Reshaping a nanobody against an ArsR regulatory protein

The target was the regulatory protein ArsR from Actinomycetes, or possibly one domain of it: MQRVPRLSKPPTMPEGVLAIIDAIGNSARTEILRHLSLRAMSAPELAKAIGVDPSQVRRHLSALEDRGLVTADHPRGDRRAKGRVVLWETDPARAEEVGKIWIDYVTGRHSPDTAQDR

The starting nanobody, numbered sequentially along its chain, was: ELQLVESGGGLVQAGGSLTVSCAASGDDFRLYIMGWSRQAPGKERELVAEIGNTGRSYYADTVKGRFTISRDNAKNTLYLQMNSLKPEDTAMYYCAADKRTITGGRDLHWGQGTQVTVSG

Predicted structure:
């Protein structure tokens, strides 16, 4: 059985810009970032607020955390203590940096010397 | 590249207090989770405290209630106020700055450390 090949990424796009699209080019992740900019929330609270399955929310939070876009009030490895509620926030400085990279790229202000993985 | 220089270590009596500081330069301080770790002779380096850009703080159980981490983003400076010091707090204290890159990598920087010795 053969699968139809997926459309490959454009070869001209820098990996840093592709990583931004992969991280935030998702409506659920964008809504998570928006809600967490307004106040700290737990994953169950987010799931209820945006109408997304709680296990998906936890996966989105992990992906966003891997890129510095959200932070938790407990480090990894210290989140499963009995009775512990982990609160999340969007990191506003990081969100601004990510947004600026994307904007600079699409408006032509991006240079090869500034296309480094930040 | 971010550079970190600790200061304020020294010799202090048990029950005393001491503040260590870390001056950061060379990159945007706000993008980093800042932290203190310590290493006593013959032991592994351990996390003491962390603080994010928004002021969110984490403390190891062994220092909770005695130590306070803070940051001044205008001065690019990280602080650790240590109260009720015990001989067990004797260690080299290291400043750390930790940022995730856009592809998910880790941009981690360490200072050279400042010695804290608690006697009595």
């Amino acid at each position: 059985m053969q699968r139809v090949p997926r459309l490959s990424k454009p070869p001209t796009m820098p990996e840093g810009v592709l990583a931004i699209i992969d991280a935030i080019g998702n409506s659920a992740r964008t809504e998570i970032l928006r809600h967490l900019s307004l106040r700290a929330m737990s994953a169950p609270e987010l799931a209820k607020a945006i109408g997304v399955d709680p296990s998906q929310v936890r996966r989105h939070l992990s992906a966003l955390e891997d890129r510095g876009l959200v932070t938790a009030d407990h480090p990894r490895g210290d989140r499963r203590a009995k009775g512990r509620v982990v609160l999340w926030e969007t990191d506003p400085a990081r969100a601004e940096e990510v947004g600026k990279i994307w904007i600079d790229y699409v408006t032509g202000r991006h240079s090869p010397d500034t296309a480094q993985d930040r | 590249e971010l550079q970190l220089v600790e200061s304020g270590g020294g010799l202090v009596q048990a029950g005393g207090s001491l503040t260590v500081s870390c001056a950061a330069s060379g990159d945007d301080f706000r993008l980093y989770i800042m932290g203190w770790s310590r290493q006593a002779p013959g032991k592994e380096r351990e996390l003491v405290a962390e603080i994010g850009n928004t002021g969110r703080s984490y403390y190891a159980d062994t220092v909770k209630g005695r130590f306070t981490i803070s940051r001044d983003n205008a001065k690019n400076t990280l602080y650790l106020q240590m109260n009720s010091l015990k001989p067990e707090d004797t260690a080299m204290y290291y400043c750390a700055a930790d940022k995730r890159t856009i592809t998910g990598g880790r941009d981690l920087h360490w200072g050279q450390g400042t010695q804290v010795t608690v006697s009595g």

All structures and outcomes described here were computed, and none was measured in the laboratory.

Trial 1. Thr54Ser and Arg56Thr, both in the binder's CDR2 loop, were together disfavored by the calculation. Thr54 had hydrogen bonded to target Glu89, while Arg56 had rested on target Ala72 and Asp73 and bonded to the Ala72 backbone. Smaller side chains may have covered this surface less well, but the variant could not be placed reliably, so its contacts were unknown. The starting design remained the parent sequence.

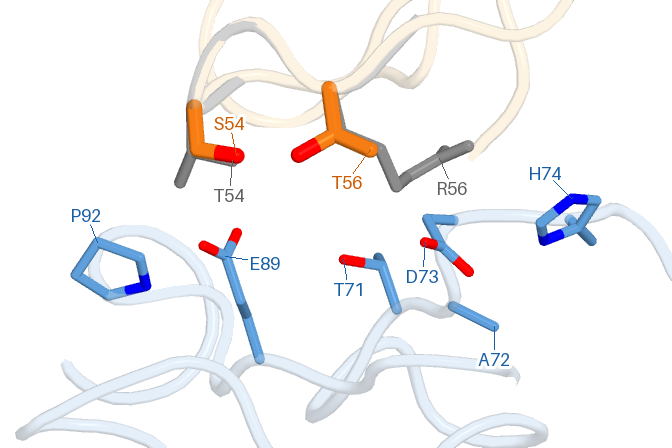
Thr54Ser and Arg56Thr overlaid on the parent's pose near target Ala72, Asp73 and Glu89, with old side chains gray, new ones orange and target residues blue. Here and below, any dashes link polar atoms that lie close in one sampled model; the text counts only contacts that most of the models share.

Trial 2. The predicted effect of Asp27Gly in CDR1 with Lys99Gln and Arg100Trp in CDR3 was negative, and the set was dropped. Asp27 had formed a salt bridge with target Arg118, and Arg100 had lain against target Asp66 and Arg67. Losing those side chains perhaps outweighed any relief from removing the charge of Lys99 near target Arg94 and Arg118. No dependable binding mode emerged.

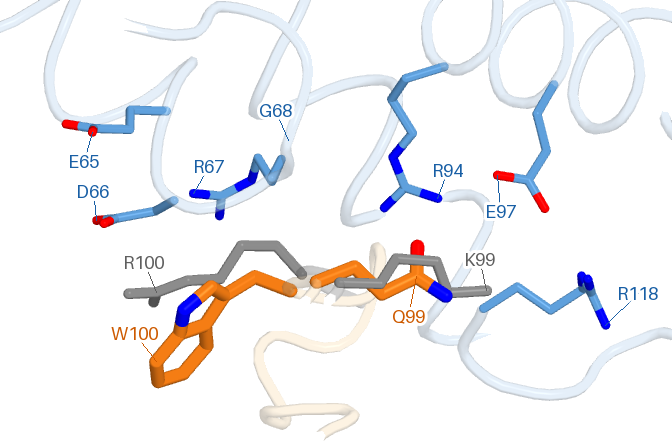
Lys99Gln and Arg100Trp overlaid on the parent's pose, with target Asp66, Arg67, Arg94 and Arg118.

Trial 3. Gly52Arg and Ser57Thr in CDR2, with Arg106Glu in CDR3, came out ahead in the prediction and formed the new parent sequence. Where glycine had made no lasting contact, Arg52 leaned on target Thr71 and Asp73 and hydrogen bonded to the Ala72 backbone. Position 57 still only grazed target Asp73, and position 106 had no regular partner before or after. Elsewhere, binder Tyr58 gained contact with target His74, and binder Lys99 no longer sat near target Arg118. The long reach of Arg52 was the likeliest explanation, although it was not tested alone.

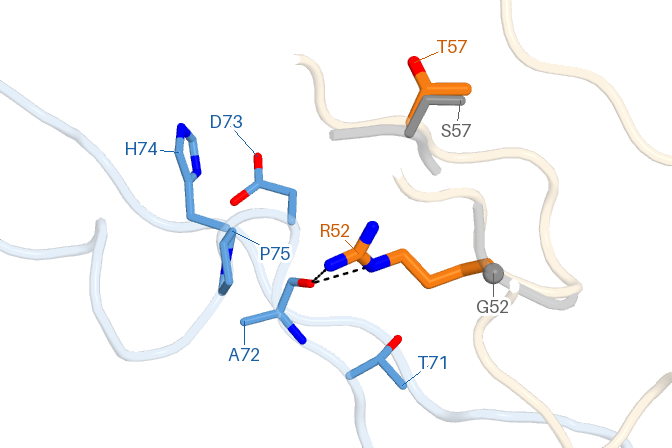
Gly52Arg and Ser57Thr beside target residues Thr71 through Pro75.

Trial 4. With Thr101Asp in CDR3, the modelled interaction got much weaker, so threonine stayed. Thr101 had nestled against target Asp117 and Arg118, hydrogen bonding to Asp117 and, through its backbone, to target Arg94. The variant's position was uncertain, but an aspartate here would probably replace a hydrogen bond donor with a negative charge facing another carboxylate.

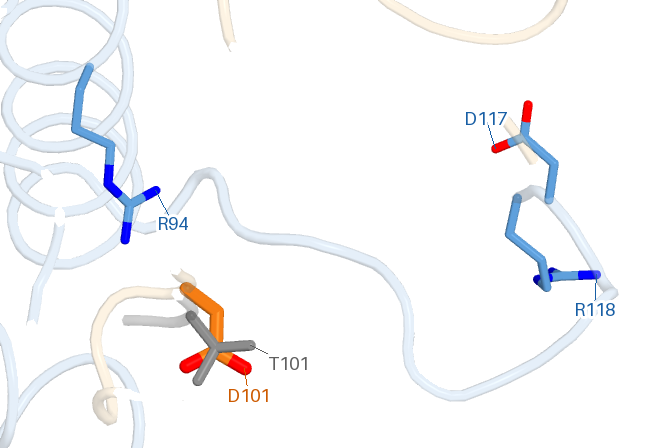
Thr101Asp with target Arg94, Asp117 and Arg118.

Trial 5. The CDR2 pair Thr54Gln and Tyr58Lys fell far behind the parent sequence in the prediction. Thr54 had touched and hydrogen bonded to target Glu89. Tyr58 had lain across target His74, Pro75 and Asp78, with a hydrogen bond to the last. Lysine might seem a good partner for that aspartate, but it lacks a flat ring to set against proline, and glutamine may have been too long for position 54. The variant had no clear placement, and either substitution could have been responsible.

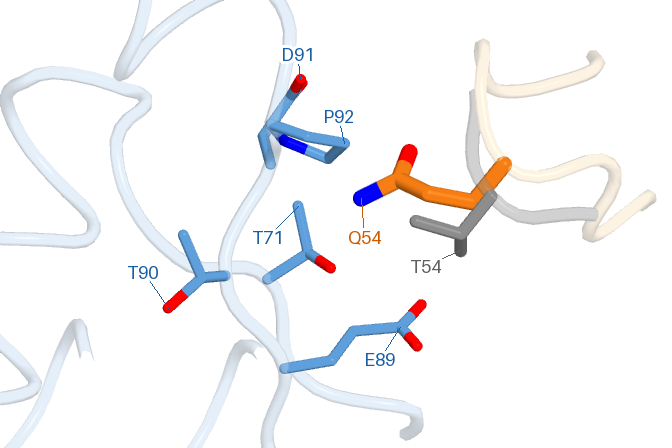
Thr54Gln near target Thr71, Glu89 and Pro92.

Trial 6. Glu50Tyr in CDR2, combined with Ile102Lys and Thr103Lys in CDR3, was strongly disfavored by the calculation. Glu50 had only brushed target Pro75. Ile102 had contacted target Gly16 and Arg118, while Thr103 had met target Glu15, Ala19 and Asp117, hydrogen bonding to Asp117. The new contacts could not be established, but long, charged lysines may have fitted poorly here despite the acidic neighbors.

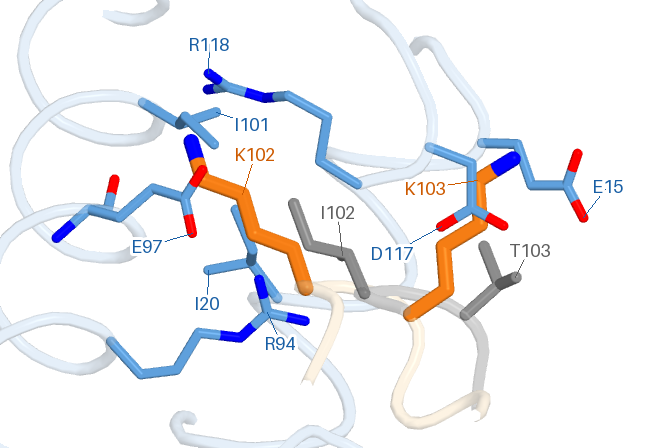
Ile102Lys and Thr103Lys overlaid on the parent's pose, with target Glu15, Ile20, Asp117 and Arg118.

Trial 7. Ile102Tyr alone had a large negative predicted effect and was discarded. Besides touching target Gly16 and Arg118, Ile102 had made backbone hydrogen bonds to target Arg67 and Asp117. A bulky ring might have displaced the loop and disrupted those bonds, though the model gave no trustworthy geometry to confirm it.

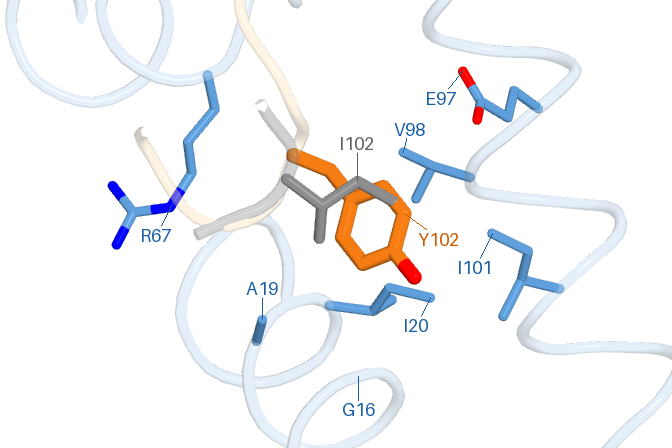
Ile102Tyr among target Gly16, Ala19, Ile20 and Arg67.

Trial 8. Leu31Gly in CDR1 and Tyr58Trp in CDR2 came out about level with the parent sequence in the prediction and were not adopted. Trp58 preserved the contacts with target His74, Pro75 and Asp78, including the hydrogen bond, suggesting that another aromatic donor could serve. Gly31 gave up leucine's contacts with target Ala93 and Arg94. Binder Arg30 and Ile33 also lost touch with target Ala93 and Thr71, respectively, while binder Lys99 no longer faced the like charge of target Arg94. Gains and losses may have cancelled.

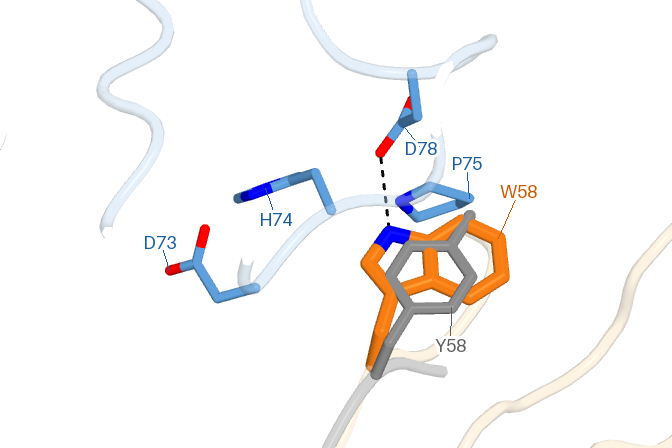
Tyr58Trp beside target His74, Pro75 and Asp78.

Trial 9. The calculation heavily disfavored Arg100Ala in CDR3. The arginine had stretched along target Asp66, Arg67 and Gly68 at the end of a helix, hydrogen bonding to the Asp66 backbone, while its own backbone bonded to target Arg94. A methyl group could hardly cover the same surface, which may explain why the variant found no convincing position.

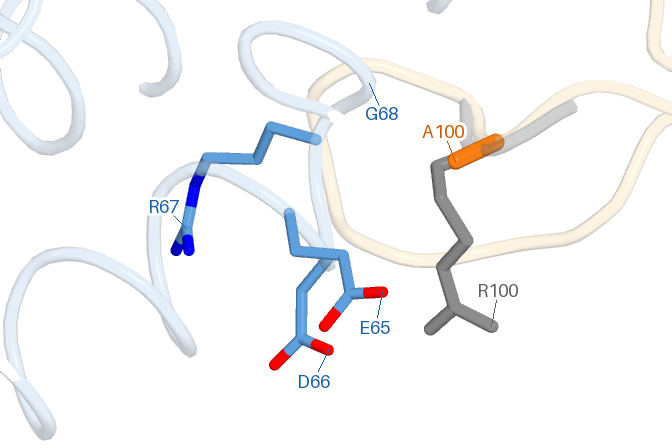
Arg100Ala with target residues Glu65 through Gly68.

Trial 10. Ile102Ser made the modelled interaction far weaker, and isoleucine was retained. Its contacts with target Gly16 and Arg118 gave way to an arrangement too uncertain to interpret. Since both small, polar serine and large tyrosine had fared badly, the site appeared to prefer a hydrophobic side chain of intermediate size.

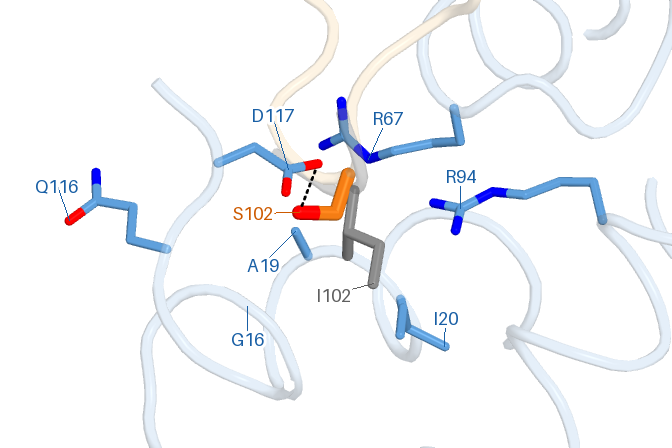
Ile102Ser near target Gly16, Ala19, Ile20 and Asp117.

Trial 11. Arg56Lys in CDR2 came out far behind in the prediction. In the parent sequence, Arg56 had lain against target Asp73 and Glu89 and formed a salt bridge with Glu89. Lysine kept the charge, yet the complex became poorly defined. Positive charge alone was apparently insufficient, and shape or hydrogen bond geometry may have mattered more.

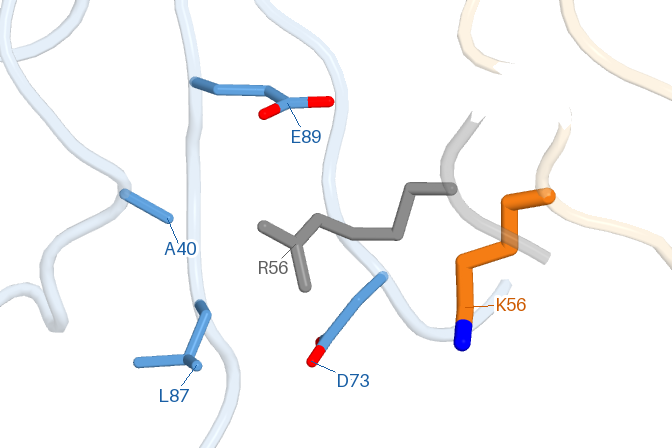
Arg56Lys with target Asp73, Leu87 and Glu89.

Trial 12. Arg56Thr was favored by the calculation and entered the parent sequence. Thr56 kept the contact with target Asp73 and replaced the salt bridge to target Glu89 with a hydrogen bond. A compact, branched side chain may have reached both partners with less flexibility to lose than arginine or lysine. This substitution had also been part of the disfavored pair in trial 1, so either Thr54Ser or the earlier sequence background, which lacked Arg52, probably made the difference.

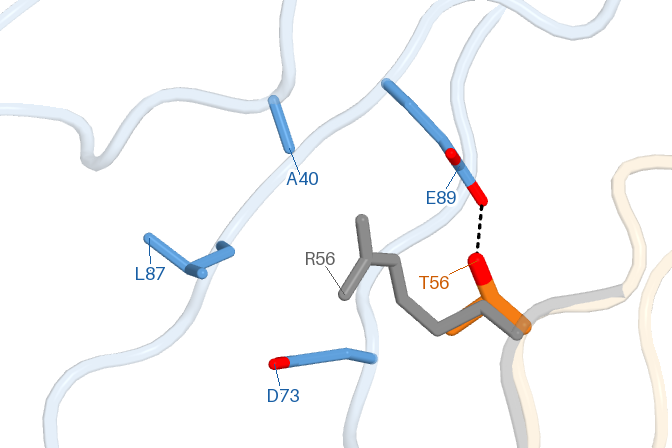
Arg56Thr with target Asp73, Leu87 and Glu89.

Trial 13. For Thr56Ser in CDR2 with Lys99Ser and Ile102Val in CDR3, the predicted effect was strongly negative. Thr56 had engaged target Asp73 and Glu89, and Ile102 had sat against target Gly16 and Ala19. Each lost just a methyl group, while Lys99Ser removed a positive charge near target Arg94. Small losses of packing may have added up, but with no reliable structure the cause stayed open.

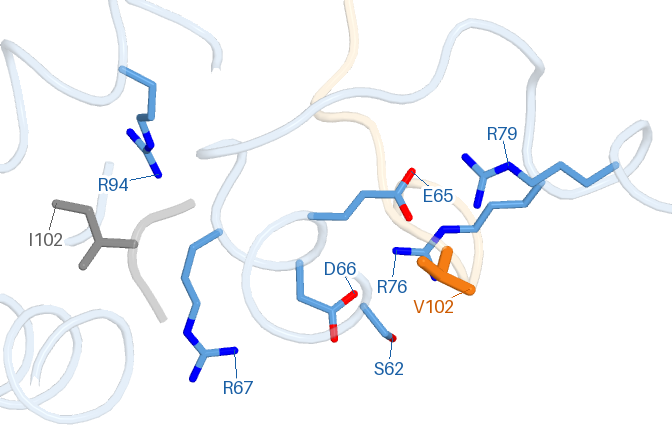
Ile102Val overlaid on the parent's pose, with target Glu65, Asp66, Arg67 and Arg94.

Trial 14. Ile33Leu, Arg52Phe and Arg100Lys, one in each CDR, left the modelled interaction much weaker than that of the parent sequence. Ile33 and Arg52 had both touched target Thr71, and Arg100 had covered target Asp66 through Gly68. A phenylalanine side chain cannot reproduce the hydrogen bond from Arg52 to the target's Ala72 backbone, and lysine lacks arginine's broad, flat tip. The variant's contacts were unresolved, and any of the substitutions could have contributed.

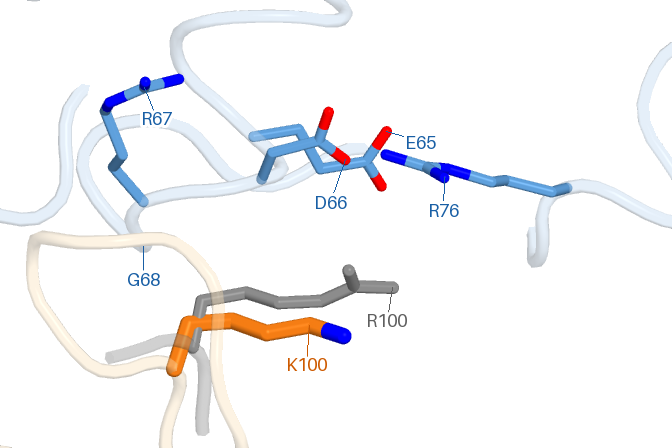
Arg100Lys near target Asp66, Arg67, Gly68 and Arg76.

Trial 15. Leu31Trp in CDR1 and Ile102Trp in CDR3 were sharply disfavored by the calculation and set aside. Leu31 had fitted against target Ala93, Arg94 and Glu97, and Ile102 against target Gly16 and Ala19. Both patches lie on helices and may have offered little room for an indole ring, although the model could not settle on where the variant sat.

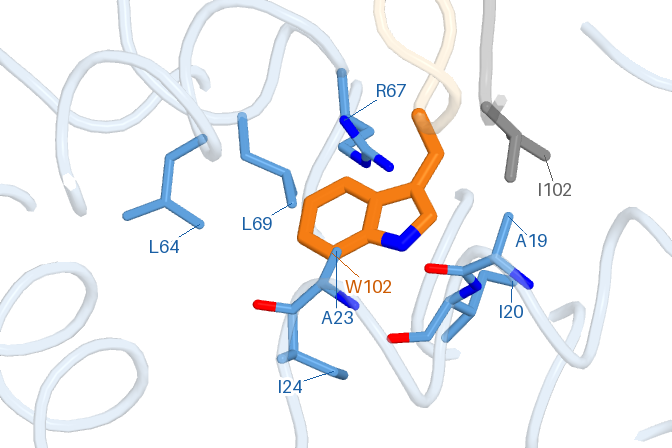
Ile102Trp overlaid on the parent's pose, with target Ala19, Ile20, Ala23 and Arg67.

Trial 16. The prediction put Arg52Lys with Thr54Phe, both in CDR2, far behind the parent sequence. Arg52 had hydrogen bonded to the backbone of target Ala72, and Thr54 had touched target Glu89 and Pro92 while bonding to Glu89. Phenylalanine removed the hydroxyl and added bulk, and lysine may not have matched arginine's reach. No credible complex was available to distinguish these explanations.

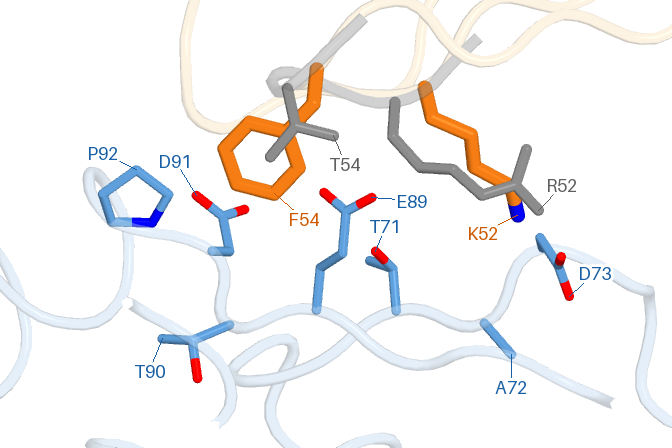
Arg52Lys and Thr54Phe with target Thr71, Ala72, Glu89 and Pro92.

Trial 17. Asn53Gly and Thr57Ala in CDR2 had a positive predicted effect, and both were carried into the parent sequence. Asn53 had only skimmed target Asp91, Pro92 and Ala93, and Gly53 made no persistent contact. Ala57 grazed target Asp73 just as threonine had. The contacts did not explain the gain, though glycine may have let the loop turn more comfortably.

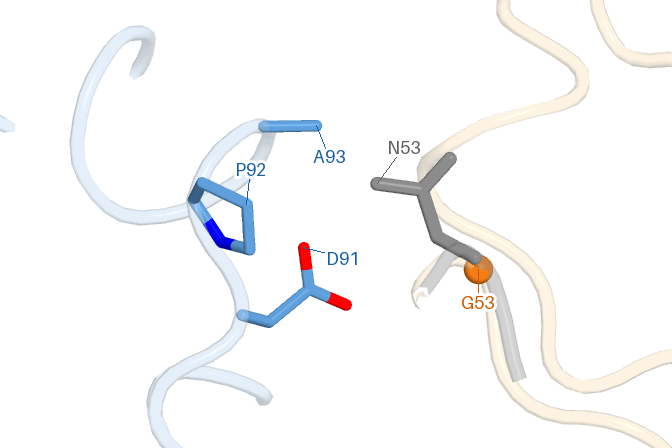
Asn53Gly beside target Asp91, Pro92 and Ala93.

Trial 18. Arg52Gly, Thr56Arg and Ala57Thr restored earlier CDR2 residues, and the modelled interaction became far weaker, leaving the parent sequence unchanged. Glycine removed the side chain that had met target Thr71 and Ala72. Thr56 had engaged target Asp73 and Glu89, whereas Ala57 had hardly reached Asp73. The variant could not be positioned with certainty, but Arg56 and Thr57 had been compatible with the gain in trial 3, making the loss of Arg52 the leading suspect.

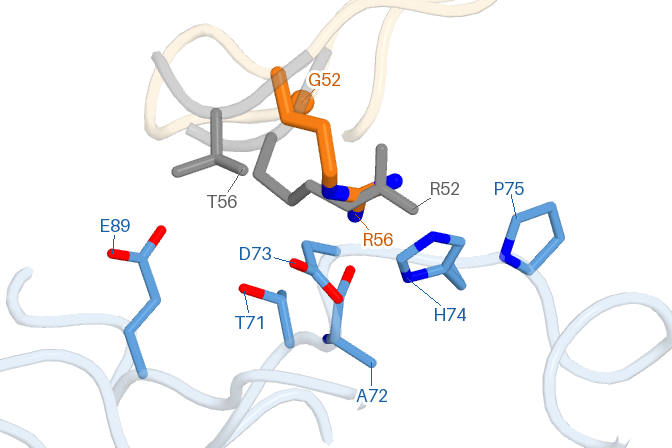
Arg52Gly and Thr56Arg with target Thr71, Ala72, Asp73 and Glu89.

The best design overall came from trial 17. It differed from the start by Gly52Arg, Asn53Gly, Arg56Thr, Ser57Ala and Arg106Glu, and came out far ahead of it in the prediction, with a confidently modelled interface.

Its sequence was: ELQLVESGGGLVQAGGSLTVSCAASGDDFRLYIMGWSRQAPGKERELVAEIRGTGTAYYADTVKGRFTISRDNAKNTLYLQMNSLKPEDTAMYYCAADKRTITGGEDLHWGQGTQVTVSG

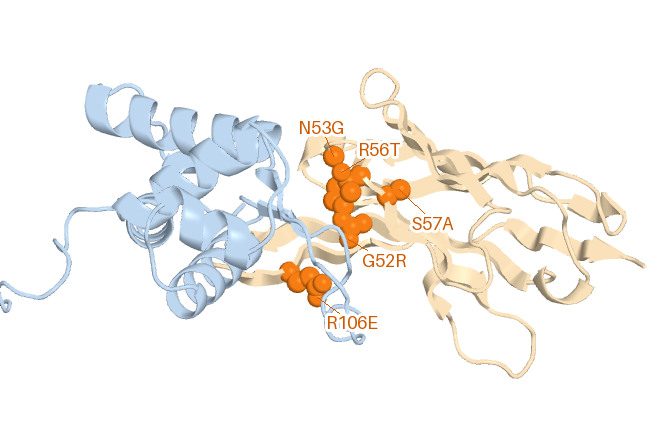
The whole final complex, with the target pale blue, the binder pale orange and side chains that differ from the start as orange spheres.

Against this target, the predictions favored a CDR2 with well-placed hydrogen bond donors. That meant a long arginine at binder position 52 reaching target Thr71 and the Ala72 backbone, and compact threonines at 54 and 56 bonding to target Glu89. Position 58 suited an aromatic donor against target His74, Pro75 and Asp78, either tyrosine or possibly tryptophan. Small residues at 53 and 57 were favored as a pair.

In CDR3, the predictions favored keeping the original contact residues: Arg100 along target Asp66 through Gly68, Thr101 and Thr103 hydrogen bonding to target Asp117, and a medium-sized hydrophobic Ile102 against target Ala19, Ile20 and Arg118. CDR1 appeared to play a supporting role, with Arg30 forming a salt bridge to target Glu96, Leu31 resting on target Ala93 and Arg94, and Ile33 touching target Thr71.

The clearest things to avoid in the binder, each strongly disfavored by the calculation on its own, were lysine at 56, alanine at 100, aspartate at 101, and serine or tyrosine at 102. Larger residues at 54 and replacements for Arg52 also looked risky, although they appeared only in combinations. Despite the many acidic residues at this site, the predictions seemed to reward shape and hydrogen bond geometry more than positive charge alone.